Designing a minibinder against a copper(I)-binding protein

The target was a copper(I)-binding protein from Sphaerotilaceae, or possibly one domain of it: MNKRHLLRTLSVALLATGALTTLPALAHGSRAGDVRIDHPYATPTPPGVRSGAVYFRALANTGKQLDRLLAAETPVAGKVEFHEMKMAGDIMKMRALPSIDLAPGQSIALRHGGELHIMLLDLRKPLQEGDRFPVTLTFERGGKEEVMVWVQKPRTATQDMDKNHGSHAGH

The starting binder was a 70-residue minibinder: EEEEEEEEFEFEEAIREIRRIARRYRRELRRGRVGEGEPLESLMPDLPERRRRILLAIAVQFPEYFEAAQ

The site had three parts. The binder's strand paired with the target strand running from Ile91 to Ala96. Its second helix lay across a sheet bearing target Ser51, Tyr55, Glu81 and His117. A binder loop and the other two helices met the target loop from Pro46 to Arg50.

All structures and binding changes were computed, and none was confirmed by measurement. Each step mutated the template, meaning the best design so far.

Step 1 looked at Phe66 to Leu in the binder's third helix, and the prediction was enhanced binding. The phenylalanine had rested on target Pro46 and Pro47, whereas the smaller leucine only grazed Pro46 and Val49. Binder Pro63 now reached target Pro46, so less bulk may have let the helix settle better. This variant became the template.

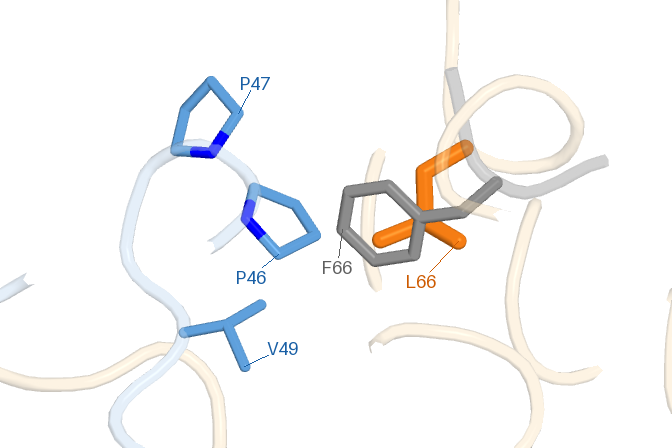
Phe66 to Leu, with the old side chain in gray, the new one in orange, and target Pro46, Pro47 and Val49 in blue. These views use one predicted model apiece and draw its polar contacts as dashes; the discussion ignores those that don't recur across predictions.

Step 2 combined Glu7 to Val, Glu10 to Pro and Arg26 to Phe, and predicted affinity rose. In the strand, Val7 kept the backbone hydrogen bond to target Met94 and added packing against it, while Pro10 stayed on target Ile91. In the first helix, Phe26 reached target Pro47, where arginine had made no lasting contact. The added nonpolar contact probably helped, though no single mutation could be credited. All three were carried forward.

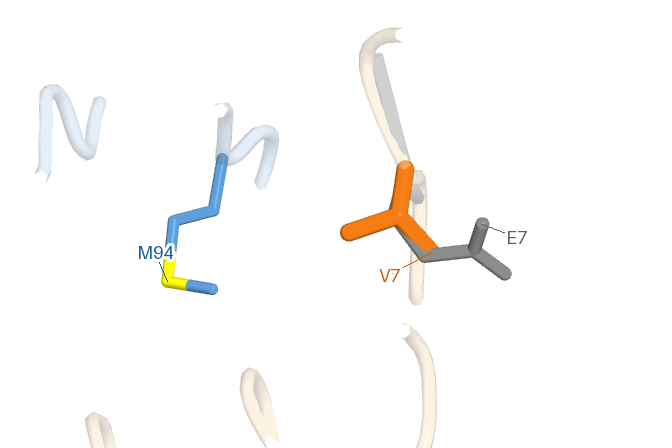
Glu7 to Val beside target Met94.

After Gln61 to Glu in step 3, the binder was predicted to match the template in affinity. This second-helix residue gave up its contact with target Met85, but the similarly shaped glutamate kept the hydrogen bonds to target Tyr55, His112, Gly113 and His117, which may explain the tolerance. The template kept glutamine.

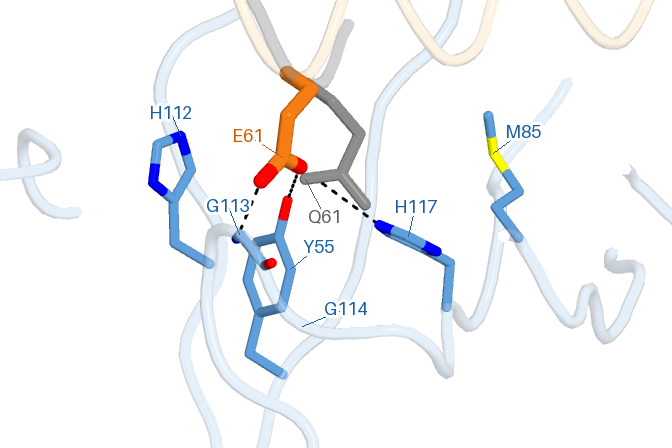
Gln61 to Glu among target Tyr55, Met85, His112, Gly113 and His117.

Step 4 tried Gln61 to Tyr, Phe62 to Gly and Glu67 to Val, and the prediction was greatly reduced binding. Tyrosine lay against target Ala53, Met85, His117 and Met119 but lost the hydrogen bonds to Tyr55, Gly113 and His117. Gly62 lost a faint contact with target Met92, and Val67 left target Pro47. Both the missing polar bonds and a floppier loop at glycine could have contributed. The variant was discarded.

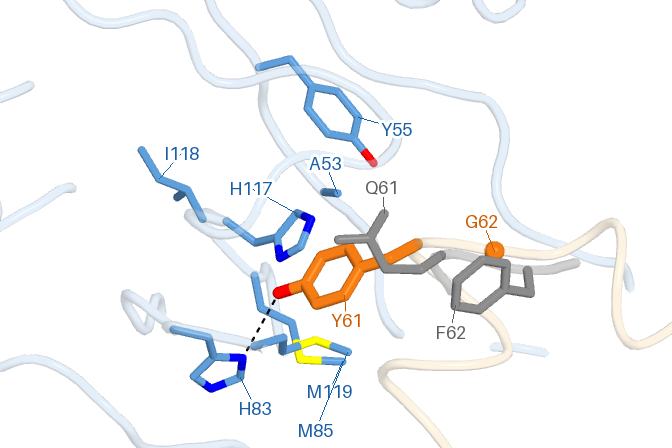
Gln61 to Tyr and Phe62 to Gly near target Ala53, Tyr55, Met85, His117 and Met119.

For step 5, with Glu4 to Leu, Pro10 to Tyr and Gln70 to Met, predicted affinity fell. Leu4 sat more loosely on target Ala96, Tyr10 touched target Asp90 as well as Ile91, and Met70 stayed on target Pro47. Binder Ile54 also lost target Met92. These changes offered no clear cause, and the template stood.

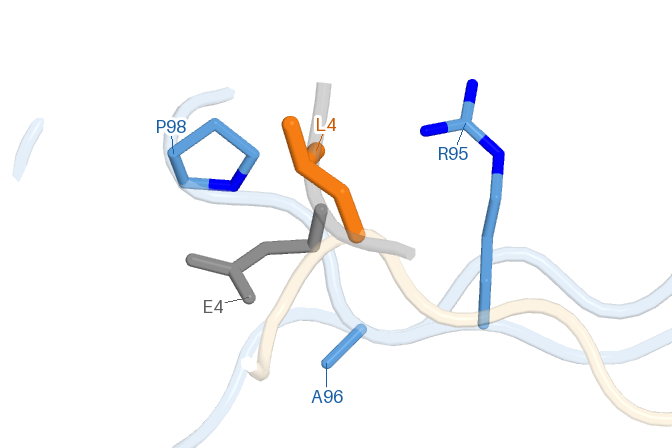
Glu4 to Leu near target Arg95, Ala96 and Pro98.

After Pro63 to Leu in step 6, the binder showed a predicted loss in affinity. Either residue touched target Pro46, but binder Leu66 now lost that contact and Gln61 lost target Met85. Proline's rigid ring may have positioned the start of the third helix and its neighbours, and it was retained.

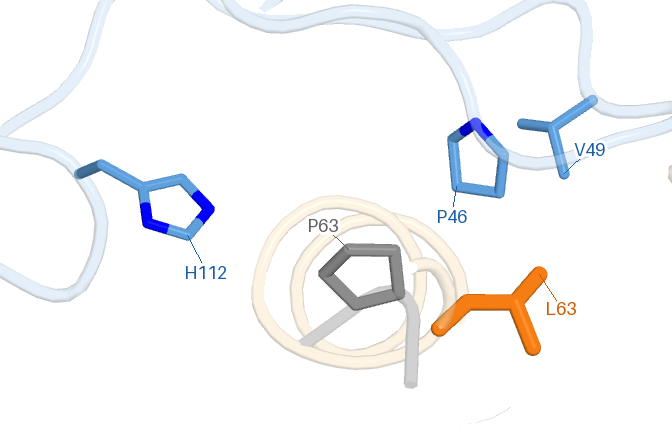
Pro63 to Leu with target Pro46, Val49 and His112.

Step 7 examined Val7 to Pro, Glu8 to Pro, Glu41 to Leu and Arg53 to Glu, and computed binding dropped sharply. The binder shifted, and its strand lost backbone hydrogen bonds to target Met92 and Met94, plausibly because proline has no amide hydrogen to donate. In the loop, Leu41 lost the hydrogen bonds to target Arg50 and Ser51. In the second helix, reversing the charge at 53 removed the salt bridge to target Glu81. The damage could not be apportioned, and nothing was kept.

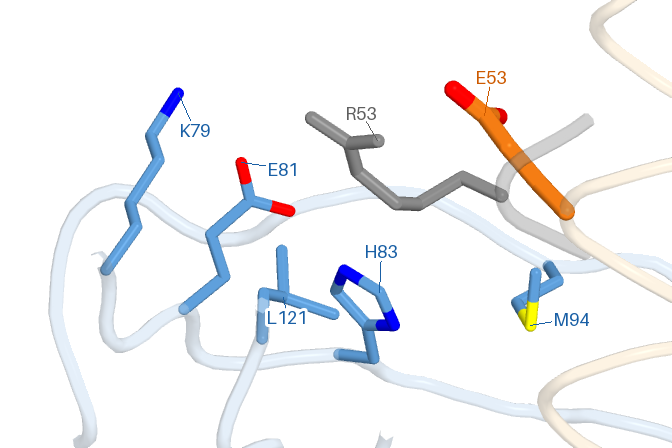
Arg53 to Glu near target Lys79, Glu81, His83, Met94 and Leu121.

For step 8, with Glu4 to Phe, Glu6 to Asp and Phe11 to Glu, modelled affinity stayed level. Phe4 moved from target Ala96 to Lys86, Lys93 and Arg95, while Asp6 let go of target Lys93. Glu11 preserved both the backbone bond to target Asp90 and the packing against Met87 and Met92, suggesting that a ring was not essential there. The template was unchanged.

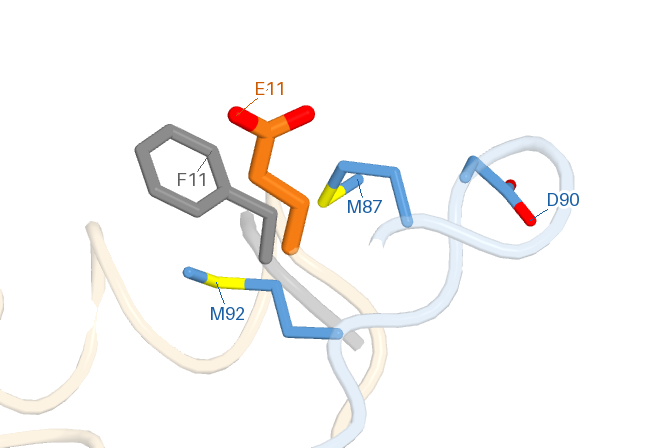
Phe11 to Glu beside target Met87, Asp90 and Met92.

Step 9 looked at Phe26 to Trp, Leu40 to Tyr and Ala59 to Ile, and the prediction was reduced binding. Trp26 lost target Pro47, Tyr40 kept leucine's contacts with target Gly48 and Val49, and Ile59 gained Val49. Binder Glu41 lost part of its hold on target Val49 to Ser51, so the larger side chains may have crowded this loop. None was adopted.

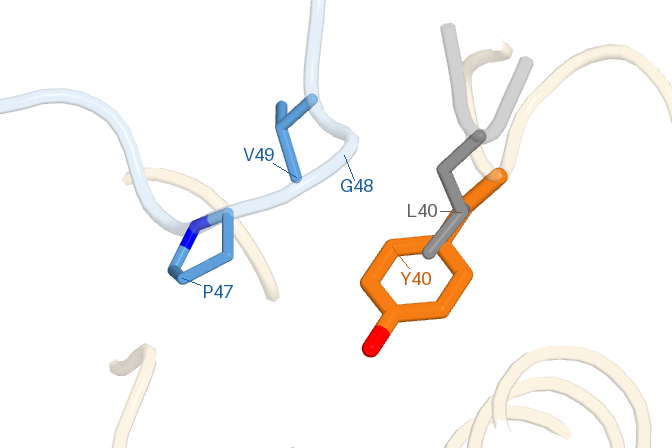
Leu40 to Tyr against target Pro47, Gly48 and Val49.

For step 10, with Glu6 to Lys, Glu41 to Val and Leu56 to Met, predicted affinity fell steeply. Lys6 moved from target Lys93 to Arg95, and Met56 reached target Val49. Valine, which has no polar side-chain atoms, lost all of Glu41's contacts with target Val49, Arg50 and Ser51. As in step 7, this implicated Glu41 without isolating it. The template stood.

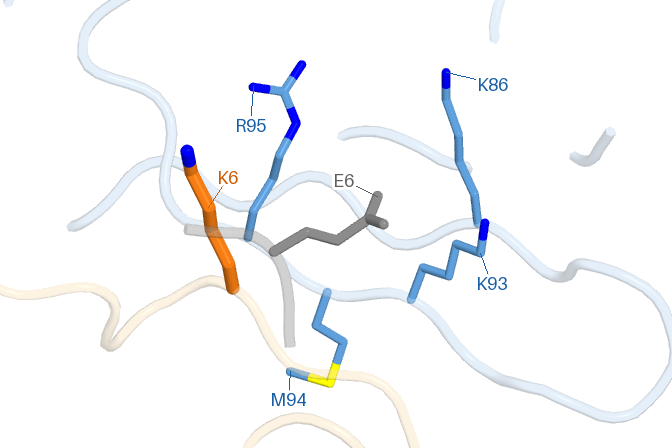
Glu6 to Lys near target Lys86, Lys93, Met94 and Arg95.

After Glu4 to Tyr, Glu8 to Arg and Leu56 to Val in step 11, expected affinity was on a par with the template. Arg8 still lay against target Ile91 and Lys93, but the salt bridge to that lysine became a pairing of like charges. New contacts, of Tyr4 with target Leu97 and Pro98 and of Val56 with target Met119, may have compensated, or the bridge may have mattered little. These mutations were left behind.

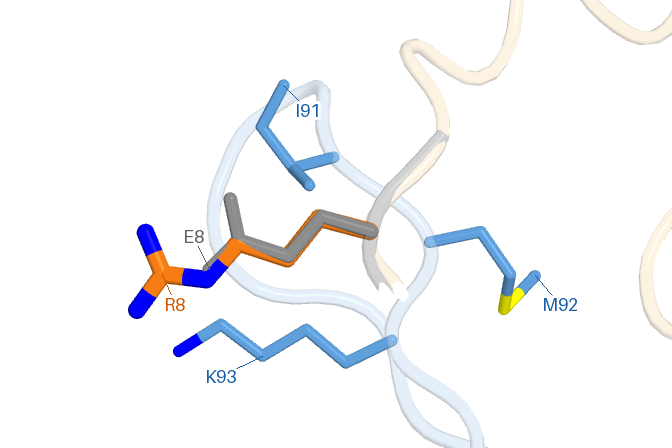
Glu8 to Arg alongside target Ile91, Met92 and Lys93.

Step 12 tried Glu3 to Asp, Phe9 to Tyr, Arg53 to Gln and Leu56 to Tyr, and the prediction was weaker binding. Contacts at binder positions 3, 9 and 56 hardly changed. Gln53, shorter and neutral, lost the salt bridge to target Glu81 and the close packing against Met94 and Leu121. That was a plausible cause, although binder Gln61 and Leu66 also lost contacts. The variant was dropped.

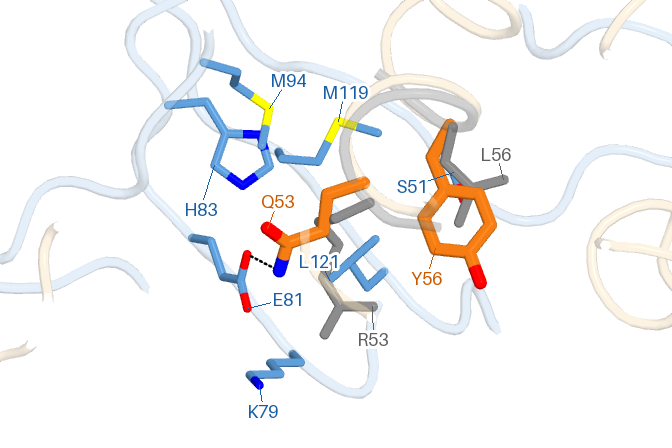
Arg53 to Gln and Leu56 to Tyr near target Ser51, Glu81, Met94, Met119 and Leu121.

For step 13, with Pro10 to Lys, Glu12 to Ser, Leu43 to Tyr and Ile54 to Leu, predicted affinity rose. Lys10 added contact with the oppositely charged target Asp90, while positions 12 and 43 stayed off the interface. Leu54 exchanged target Lys93 for Met85 and kept Met92 and Met94, and binder Leu56 and Ala57 closed onto target Met119. Flexible, nonpolar methionines suit aliphatic partners, so the second helix may have fitted better, even though Gln61 lost its bond to target Tyr55. All four mutations entered the template, with none individually credited.

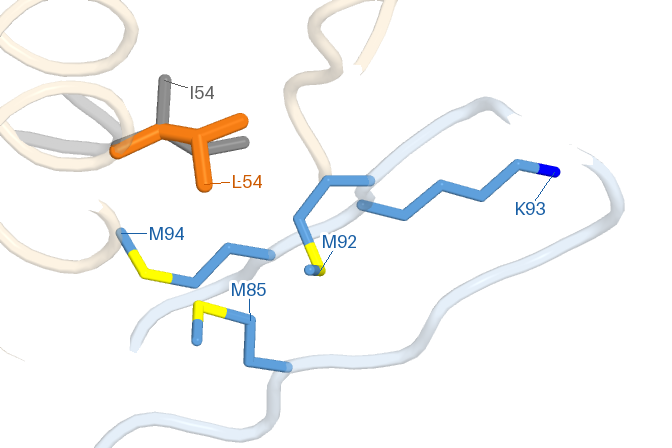
Ile54 to Leu among target Met85, Met92, Lys93 and Met94.

After Glu8 to Gln, Arg53 to Tyr and Phe62 to Leu in step 14, computed affinity matched the new template. Gln8 kept the same neighbours, and Leu62 left target Met92. Tyr53 gave up the salt bridge but hydrogen-bonded to target Lys79 and lay against Glu81 and Leu121, while binder Glu49 formed a salt bridge with target Lys79. This patch could apparently be engaged in more than one way. The template was retained.

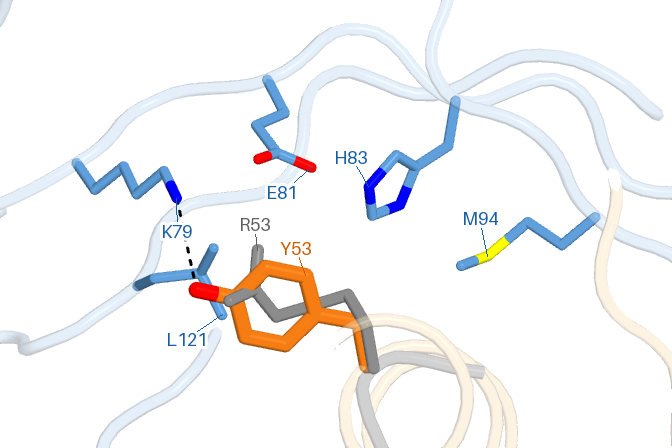
Arg53 to Tyr with target Lys79, Glu81, His83, Met94 and Leu121.

Step 15 looked at Glu4 to Gly, and the prediction was no change in binding. Removing this loop side chain left only a slight touch on target Arg95 and Ala96, so its packing against Ala96 probably contributed little. The mutation was not kept.

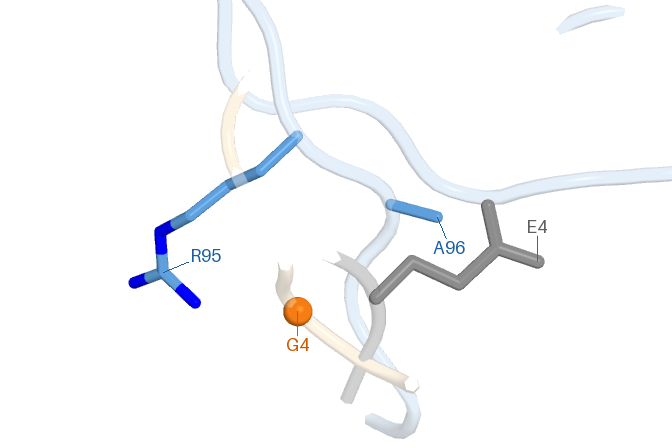
Glu4 to Gly near target Arg95 and Ala96.

The best design came from step 13, carried the mutations of steps 1, 2 and 13, and was predicted to bind far better than the start: EEEEEEVEFKFSEAIREIRRIARRYFRELRRGRVGEGEPLESYMPDLPERRRRLLLAIAVQFPEYLEAAQ

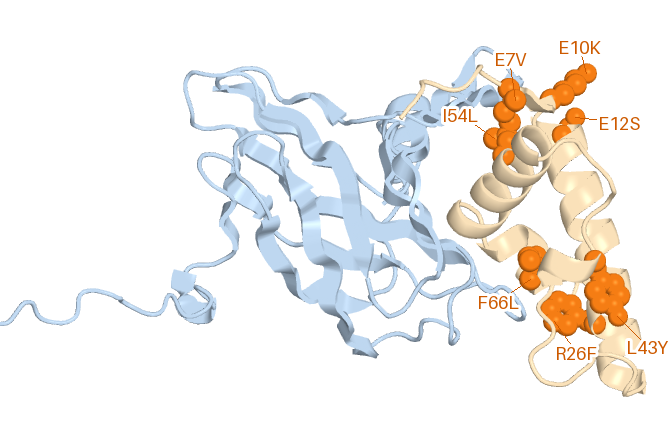
The final complex, with the target in pale blue, the binder in pale orange, and side chains that differ from the start as orange spheres.

Overall, the predictions favored a binder whose backbone at positions 7, 9 and 11 bonded to target Met94, Met92 and Asp90. Side chains at 4, 8 and 11 could vary. The improved designs placed nonpolar Val7 and Leu54 against the target's methionines, and Phe26 and Leu66 against its proline-bearing loop, though only Leu66 was tested alone. The favored polar anchors were Glu41 at target Arg50 and Ser51, glutamine or glutamate at 61 near target His112, and arginine or tyrosine at 53 reaching target Glu81 and Leu121.

The predictions disfavored leucine in place of Pro63. They also disfavored combinations containing prolines at 7 and 8, a nonpolar residue at 41, glutamine or glutamate at 53, tyrosine at 61 with glycine at 62, or extra bulk at 26, 40 and 59 together.